# Designing a Minibinder Against the Acidic and Basic Patches of Shikimate Kinase

The target was shikimate kinase from a Chloroflexota bacterium, an enzyme that phosphorylates shikimate on the route to the aromatic amino acids.

Target sequence: MGQNIYLTGFSCTGKTTVGKLMSKKNGLTFIDLDEEIELSEHESIPNIFSNLGEEYFRGVETLVLEEASLNEKSVISTGGGLPTIARNRKIMNKTGVVILLTASAETIFNRLNQEMREFGRESYRPVIDQNSDKLQGIIQVLKSRESSYQLADICIDTENKTPDQISDEIIEELFSE

The site posed a mixed chemical problem. Target residues E54, E55, E66 and E67 made one part of it acidic, while R87, R89, K90 and K94 made another part basic. Between and around them lay greasier side chains such as L52, Y56, V60, L63 and I91. A binder therefore had to place positive charge, negative charge and nonpolar surface each against the right partner.

The starting design was a 78-residue minibinder.

Starting design: MRREREEAEARLLQLADRLREALRRGDDDRLDEVLKAFITVNGYVFRSDDDEDDPDEDELLREMTEVWKEVKEYRRRR

Computed backbone of the complex, before any changes:
């Protein structure tokens, strides 16, 4: 079976880290669709959104996904909004198995804050309470995408698990029975 | 809405023809200009929430993806 494995879910649920590990352990090719989009456009995704708009971004996203779907035996990490587009879901369903990685909004928020602390500004002070707006944003986006995410074939809760544990759990689900 | 989609599909095909013409001429400014419109209209055409299988729609996306790949390869070489 030449099916691909698609990893879906919100940012910071571990799609890329788990995808790389899973592909290395199982001799599969790893593809990060967001990186492919940035390579094809010669631009960062934030710049694509701000300069060209969401409609443009979704257009190139579907084109990149269609190209990637022609591979076999690949683990493909997808952007968080990709499953909200029906055409993208059709492409994934025809060419592989769709795996949703979930984490709580609070865990996603904490992982985002940890990344910011690691790369930058530790001077934190009086804006700590303002960071609650970011958490509410995450909650609302997760709610708005819930119906699209839940169409996945397999759902893996990543809460309090290592990338190795998540990778092994995915492989077990794929080859159970 | 059906008429709107059919007009967008016609425009997408027109833009694809213009991309291939720009490729044949090696007209980089024209190519970049038309490519932006092509990608945007492609995104609009394929955003449907319709879950029905449509072989004509599948073939159209395949054709548009091939045009896009030709442009991508050309830009990579320049």
């Amino acid at each position: 079976m030449g099916q691909n494995i698609y990893l879906t879910g919100f940012s910071c649920t571990g799609k890329t880290t788990v995808g790389k590990l899973m592909s290395k352990k199982n001799g599969l090719t790893f593809i990060d669709l967001d990186e492919e989009i940035e390579l094809s456009e010669h631009e960062s995704i934030p710049n694509i959104f701000s300069n060209l708009g969401e409609e443009y971004f979704r257009g190139v996203e579907t084109l990149v996904l269609e190209e990637a779907s022609l591979n076999e035996k690949s683990v493909i990490s997808t952007g968080g909004g990709l499953p909200t587009i029906a055409r993208n879901r059709k492409i994934m369903n025809k060419t592989g198995v769709v795996i949703l990685l979930t984490a709580s909004a609070e865990t996603i928020f904490n992982r985002l804050n940890q990344e910011m602390r690691e790369f930058g500004r530790e001077s934190y002070r009086p804006v700590i309470d303002q960071n609650s707006d970011k958490l509410q944003g995450i909650i609302q986006v997760l709610k708005s995408r819930e119906s699209s995410y839940q169409l996945a074939d397999i759902c893996i809760d990543t809460e309090n698990k290592t990338p190795d544990q998540i990778s092994d759990e995915i492989i077990e689900e794929l080859f159970s029975e | 809405m059906r008429r709107e989609r059919e007009e967008a599909e016609a425009r997408l095909l027109q833009l694809a023809d213009r991309l291939r013409e720009a490729l044949r001429r090696g007209d980089d400014d024209r190519l970049d200009e038309v490519l932006k419109a092509f990608i945007t209209v492609n995104g609009y055409v394929f955003r449907s929430d319709d879950d029905e299988d449509d072989p004509d729609e599948d073939e159209l996306l395949r054709e548009m993806t091939e045009v896009w790949k030709e442009v991508k390869e050309y830009r990579r070489r320049r």

Its contacts came from helix 2, helix 3 and the loop joining them. In helix 2, I39 packed on target Y56, G59 and V60, N42 on L63, and R47 formed a salt bridge with E55. In the loop, D50 and E52 made backbone H-bonds to K90, and D53 a salt bridge with K94. In helix 3, E57 and D58 paired with R87, L61 and W68 covered nonpolar ground, and K72 paired with E67. Structures and binding effects alike were computed; nothing here was measured.

## 1. I39V/N42W/D49M

This mutant changed two helix 2 residues and one loop residue of the starting design, and it ranked worse, so the start remained the current lead. V39 kept the contacts of I39 with target Y56, G59 and V60. W42 still packed on L63 and added G59, along with a side-chain H-bond to the G59 backbone. M49 packed on R87, where D49 had only grazed A86. Elsewhere, binder E57 lost its salt bridge with R87 and L61 lost T62. The lost charge pair may have outweighed the added packing, but the three mutations were not separated.

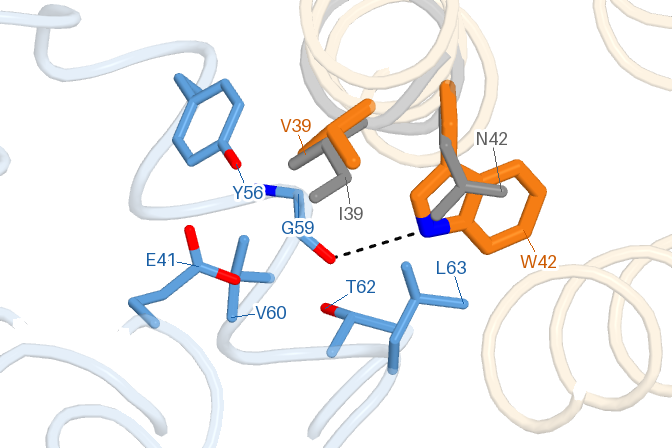
Close-up of I39V/N42W, with the old side chains in gray, the new ones in orange and target residues E41, Y56, G59, V60, T62 and L63 in blue. Here and below, any dashes link polar atoms that lie close in one sampled model; only those that persist from model to model count as bonds in the text.

## 2. T40Q/E57L

One mutation fell in helix 2 and the other at the start of helix 3. The pair was favored by the calculation and became the current lead, so Q40 and L57 were carried forward. T40 had made only slight contact with target E55 and Y56; the longer Q40 packed on E55. E57 had packed on R87 and formed a salt bridge with it, whereas L57 hardly met it. In exchange, binder D49 now packed on R87 and paired with it, and Y44 gained a backbone H-bond to E55. The charge lost at position 57 was thus made up at 49, which may be why its removal was tolerated. Which mutation helped is unknown.

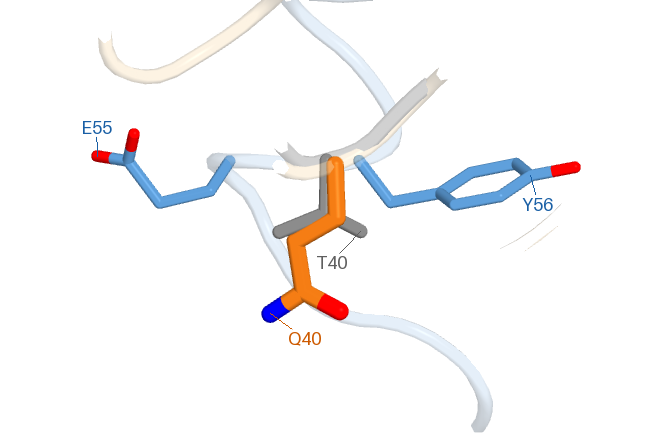
Close-up of T40Q, with target residues E55 and Y56.

## 3. Y44L/D58Y

Here an aromatic residue of helix 2 became aliphatic and an acid of helix 3 became aromatic. The modelled interaction got much weaker, and the current lead stayed in place. Y44 had packed on target E55 and held its backbone H-bond there; L44 kept only a faint contact. D58 had formed salt bridges with R87 and K94, while Y58 merely packed on K94. The loop suffered too: D49 lost its packing on R87 and its salt bridge with K90, and D51 its salt bridge with R89. Losing so many charge pairs at once is a likely reason for the large drop, though the mutations came together.

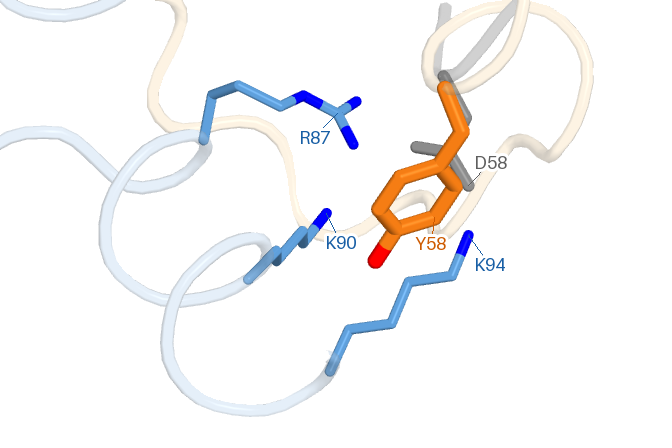
Close-up of D58Y, with target residues R87, K90 and K94.

## 4. I39L/R47Y/T65D

Two mutations in helix 2 and one in helix 3 were predicted to weaken binding, and none was kept. L39 still packed on target Y56 and V60 but no longer on G59. Y47 packed on E54, E55, R58 and I85, yet gave up the salt bridges R47 had made with both glutamates. D65 packed on E66 and E67, placing a negative charge close to that of E67. A plausible reason is the poorer charge match on the acidic patch, with one positive charge removed and a negative one added.

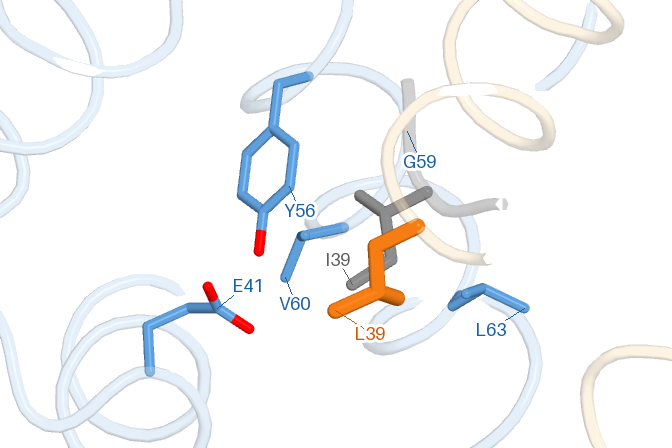
Close-up of I39L, with target residues E41, Y56, G59, V60 and L63.

## 5. Y44F/D58A/W68H

This mutant spanned helix 2 and helix 3 and ranked about level with the current lead, which was retained. F44 kept both the packing on target E55 and the backbone H-bond to it. A58 lost the salt bridges of D58 with R87 and K94. H68 held on to L63 and formed an H-bond with S40, but gave up V64 and E67, which W68 had covered. Binder R47 also lost its pairing with E55, while Q40 gained Y56 and K72 gained S40. The unchanged contacts of F44 suggest that the tyrosine hydroxyl mattered little. Why the lost salt bridges cost nothing overall is not clear from the contacts.

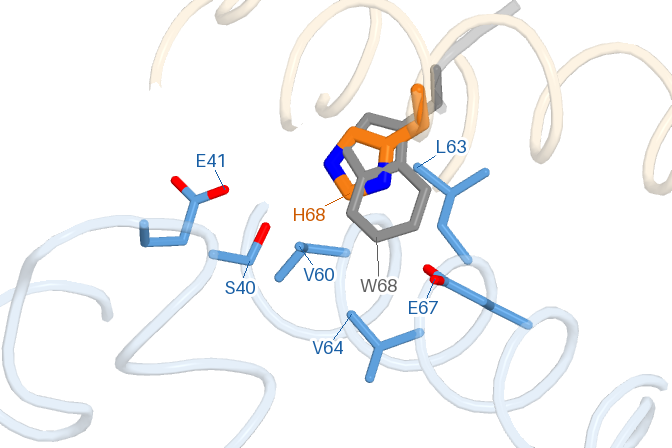
Close-up of W68H, with target residues S40, E41, V60, L63, V64 and E67.

## 6. I39M/N42W

Both mutations sat in helix 2, and together they were computed to be strongly unfavorable; the current lead was unchanged. M39 kept target Y56, G59 and V60 and added L63. W42 packed on G59 and L63 and made a side-chain H-bond to the G59 backbone. Locally, then, nothing was lost. However, binder Y44 lost both its packing on E55 and its backbone H-bond, and L61 lost T62. The two larger side chains may have disturbed neighboring contacts, but the size of the drop is not fully explained.

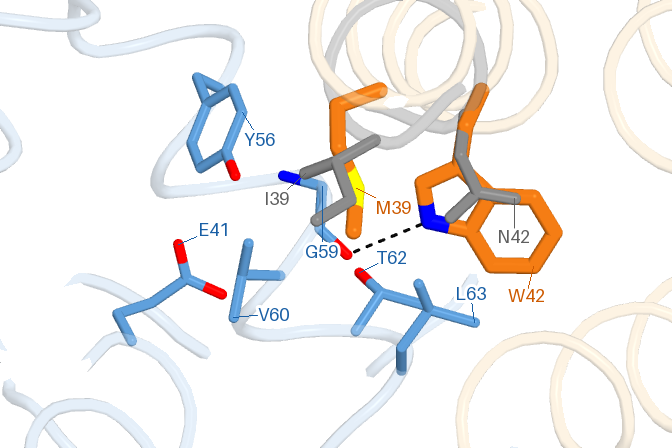
Close-up of I39M/N42W, with target residues E41, Y56, G59, V60, T62 and L63.

## 7. D49Y/D51Q/E52Y

Three acidic loop residues were replaced by uncharged ones. The mutant ranked worse and was dropped. D49 had packed on target R87 and paired with R87 and K90, and D51 had paired with R89; Y49 and Q51 had no lasting contact. Y52 lost the backbone H-bond to K90 that E52 had made. Binder D50 took up a salt bridge with R87 but gave up its own backbone H-bond to K90. Removing negative charge opposite a basic patch is the likely cause.

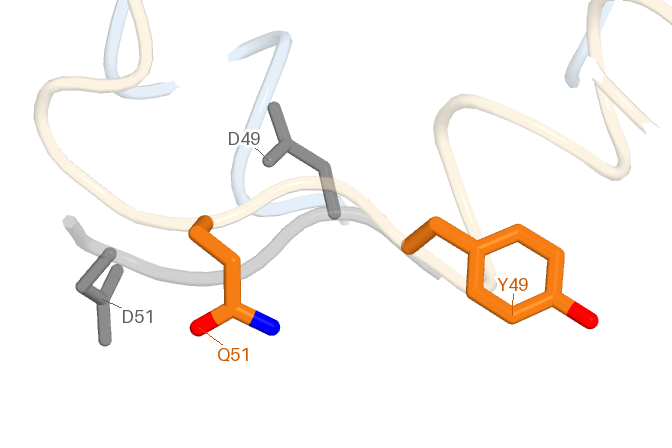
Close-up of D49Y/D51Q, with the old binder laid onto the new pose and no target residue close enough to be drawn.

## 8. F46Y/L61V

One mutation in helix 2 and one in helix 3 were disfavored by the calculation, leaving the current lead as it was. Y46 kept target R87 and added T62. V61 kept E66 and R87 but lost the contacts of L61 with T62 and I91, as might be expected of a smaller side chain. Binder N42 also lost L63, and R47 its salt bridge with E55. The reduced nonpolar packing at position 61 may have contributed, though Y46 was never tested apart from it.

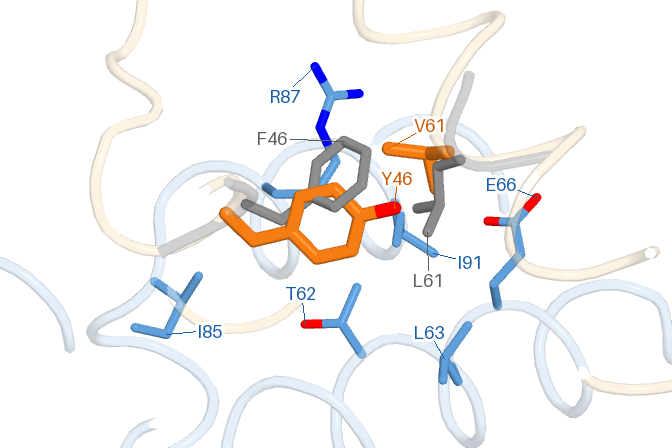
Close-up of F46Y/L61V, with target residues T62, L63, E66, I85, R87 and I91.

## 9. I39D/Q40Y

These neighboring helix 2 mutations gave a mutant predicted to weaken binding, and Q40 and I39 both stayed. D39 still packed on target Y56 and V60 and formed an H-bond with Y56, but it lost G59 and brought a negative charge close to E41. Y40 exchanged the contact with E55 for packing on L52 and Y56 and a side-chain H-bond to the L52 backbone. A charged group among nonpolar contacts, near a like charge, probably did the harm.

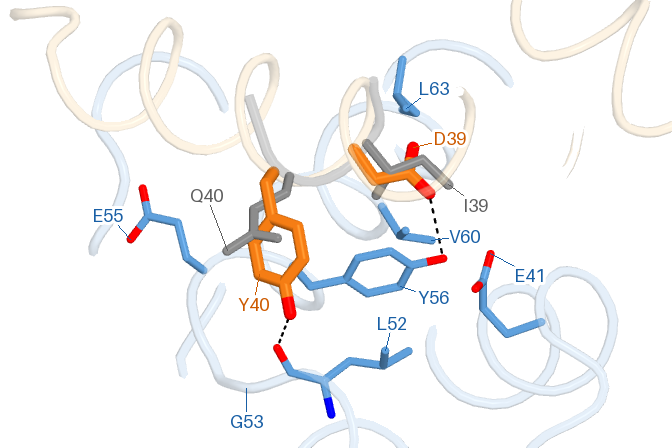
Close-up of I39D/Q40Y, with target residues E41, L52, G53, E55, Y56, V60 and L63.

## 10. R47P/K72V

Two positive residues, one in helix 2 and one in helix 3, became nonpolar. The modelled interaction weakened greatly, and the mutant was set aside. R47 had paired with target E54 and E55, while P47 made only slight contact with A86 and R87. K72 had paired with E67, and V72 packed on S40 instead. Binder N42, Y44 and D49 also lost contacts, with L63, E55 and R87 respectively. Loss of both positive charges facing acidic residues fits the result.

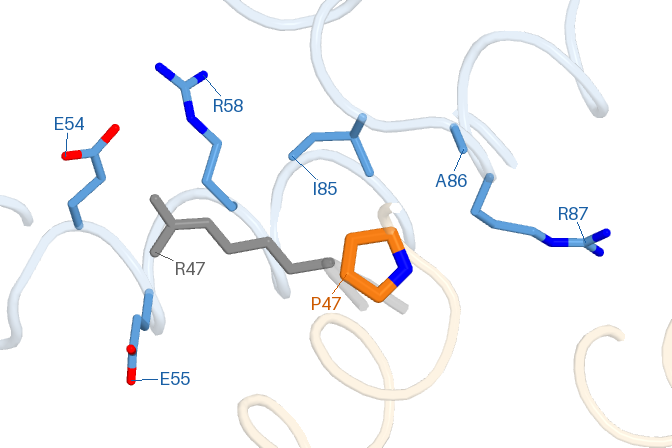
Close-up of R47P, with target residues E54, E55, R58, I85, A86 and R87.

## 11. D49Y/M64F/W68L

With one loop mutation and two in helix 3, this mutant ranked far worse, and the current lead held. In that lead, D49 paired with target R87 and K90, M64 only skimmed L63, and W68 packed on L63, V64 and E67. The binding pose predicted for the mutant was too uncertain to say what replaced them. Losing the charge of D49 and the broad aromatic surface of W68 may both have counted, but the contacts cannot settle it.

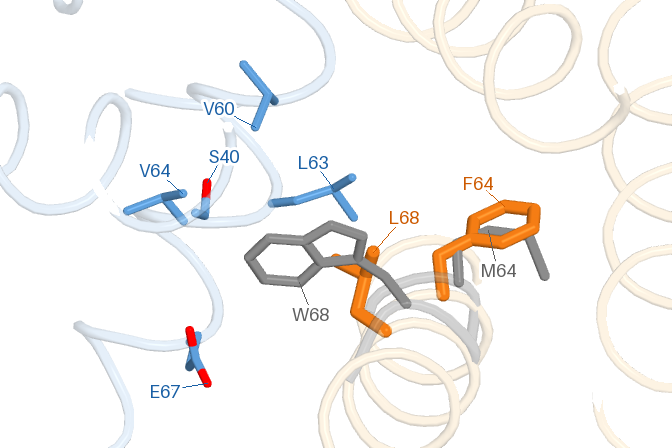
Close-up of M64F/W68L, with the mutant laid onto the earlier design's pose and target residues S40, V60, L63, V64 and E67.

## 12. D49E/E52M/L57M

Two loop residues and the first contact position of helix 3 were changed, with essentially no effect on the ranking; the current lead was kept. E49 packed on target A86 but lost the salt bridges of D49 with R87 and K90. M52 kept the backbone H-bond to K90 and added packing on A86, R87 and K90. M57, like L57, hardly touched R87. Binder D58 gained a salt bridge with K90, while Y44 lost its contacts with E55. Gains and losses may simply have balanced.

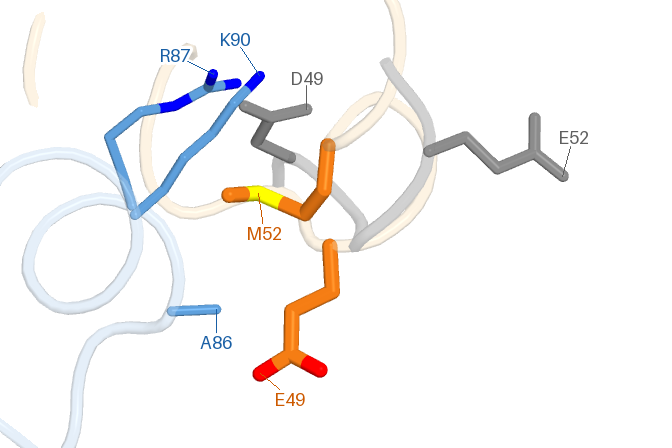
Close-up of D49E/E52M, with the old binder laid onto the new pose and target residues A86, R87 and K90.

## 13. N42Y/E52D

This helix 2 and loop pair was computed to be unfavorable, so N42 and E52 remained. Y42 packed on target G59, T62 and L63, more than N42 had reached. D52 preserved the backbone H-bond to K90. Binder F46 gained R58, G59 and T62, but L61 lost T62, E66 and I91. The bulk of Y42 may have come at the expense of L61's packing.

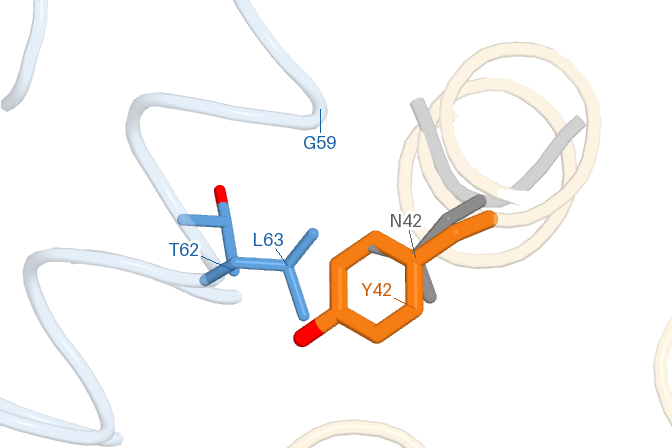
Close-up of N42Y, with target residues G59, T62 and L63.

## 14. N42L/S48R/K69M

Two mutations in helix 2 and one in helix 3 were predicted to strengthen binding. The mutant became the current lead, carrying L42, R48 and M69 forward with Q40 and L57. L42 kept target L63 and added G59. S48 had made no lasting contact, whereas R48 formed a salt bridge with E55. M69 kept the packing of K69 on E67 and extended it to L70. Better-matched nonpolar packing and a new charge pair offer a reasonable explanation, but the share of each mutation is unknown.

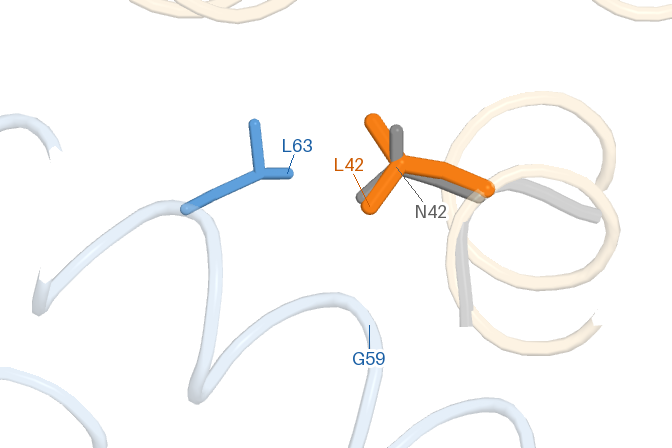
Close-up of N42L, with target residues G59 and L63.

## 15. I39Y/R48N/D51Y

Measured against the new lead, this helix 2 and loop mutant ranked worse, and its mutations were not adopted. Y39 packed on target E41, Y56, V60 and L63 and formed an H-bond with E41, but lost G59. N48 lost the salt bridge of R48 with E55, and Y51 that of D51 with R89. Binder R47 also lost its pairing with E54, and D49 its pairing with K90. The loss of charge pairs probably outweighed what Y39 gained.

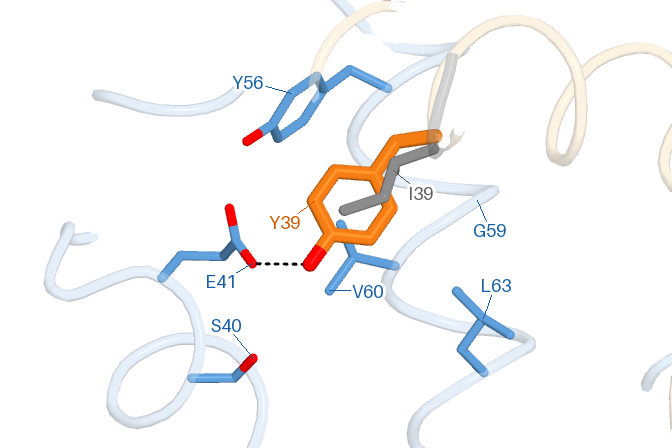
Close-up of I39Y, with target residues S40, E41, Y56, G59, V60 and L63.

## The best design

The overall best was the mutant from section 14, which joined T40Q/E57L to N42L/S48R/K69M. It ranked far better than the starting design, with a confidently predicted interface.

Final design: MRREREEAEARLLQLADRLREALRRGDDDRLDEVLKAFIQVLGYVFRRDDDEDDPDLDELLREMTEVWMEVKEYRRRR

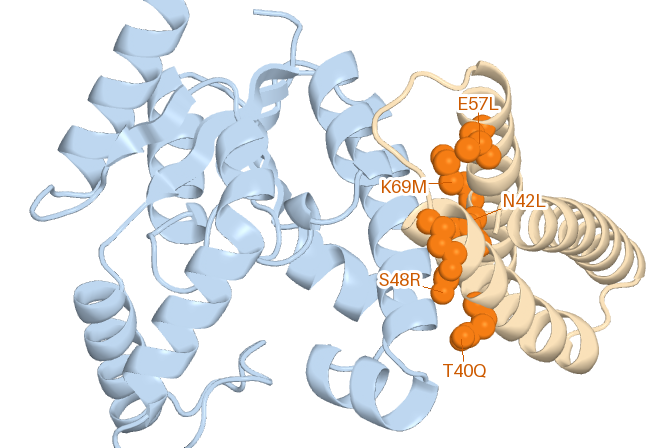
The whole final complex, with the target in pale blue, the binder in pale orange and the side chains that differ from the start as orange spheres.

## What this target wants from a binder

The predictions favored a binder that matched each patch with its opposite. Against target E54, E55 and E67, they favored positive side chains at binder positions 47, 48 and 72. Every mutant that removed one of these charges ranked worse, though always alongside other mutations.

Against R87, R89 and K90, acidic loop residues at 49 and 51 looked valuable. Uncharged replacements there appeared only in losing mutants, while D49E was tolerated in company. D58 also paired with R87 and K94, yet D58A came in a mutant that held level, so its role is less certain.

The nonpolar positions wanted fit more than bulk. I39 lay against Y56, G59 and V60, and all five replacements tried there, V, L, M, D and Y, came in losing mutants. At 42, leucine arrived with an improvement, while tryptophan and tyrosine came only with losses despite making more contacts than asparagine. Leucine at 61 and a ring at 44 also seemed worth keeping; phenylalanine served at 44 in a mutant that held level. At 68, tryptophan covered the most ground, histidine was tolerated, and leucine appeared in a mutant that fell far behind.

What to avoid, on these predictions, is negative charge near E41 or E67, uncharged residues in the acidic loop, and large side chains that gain local contact while neighbors lose theirs. Because nearly every lesson rests on mutations made together, single mutants would be the natural next check.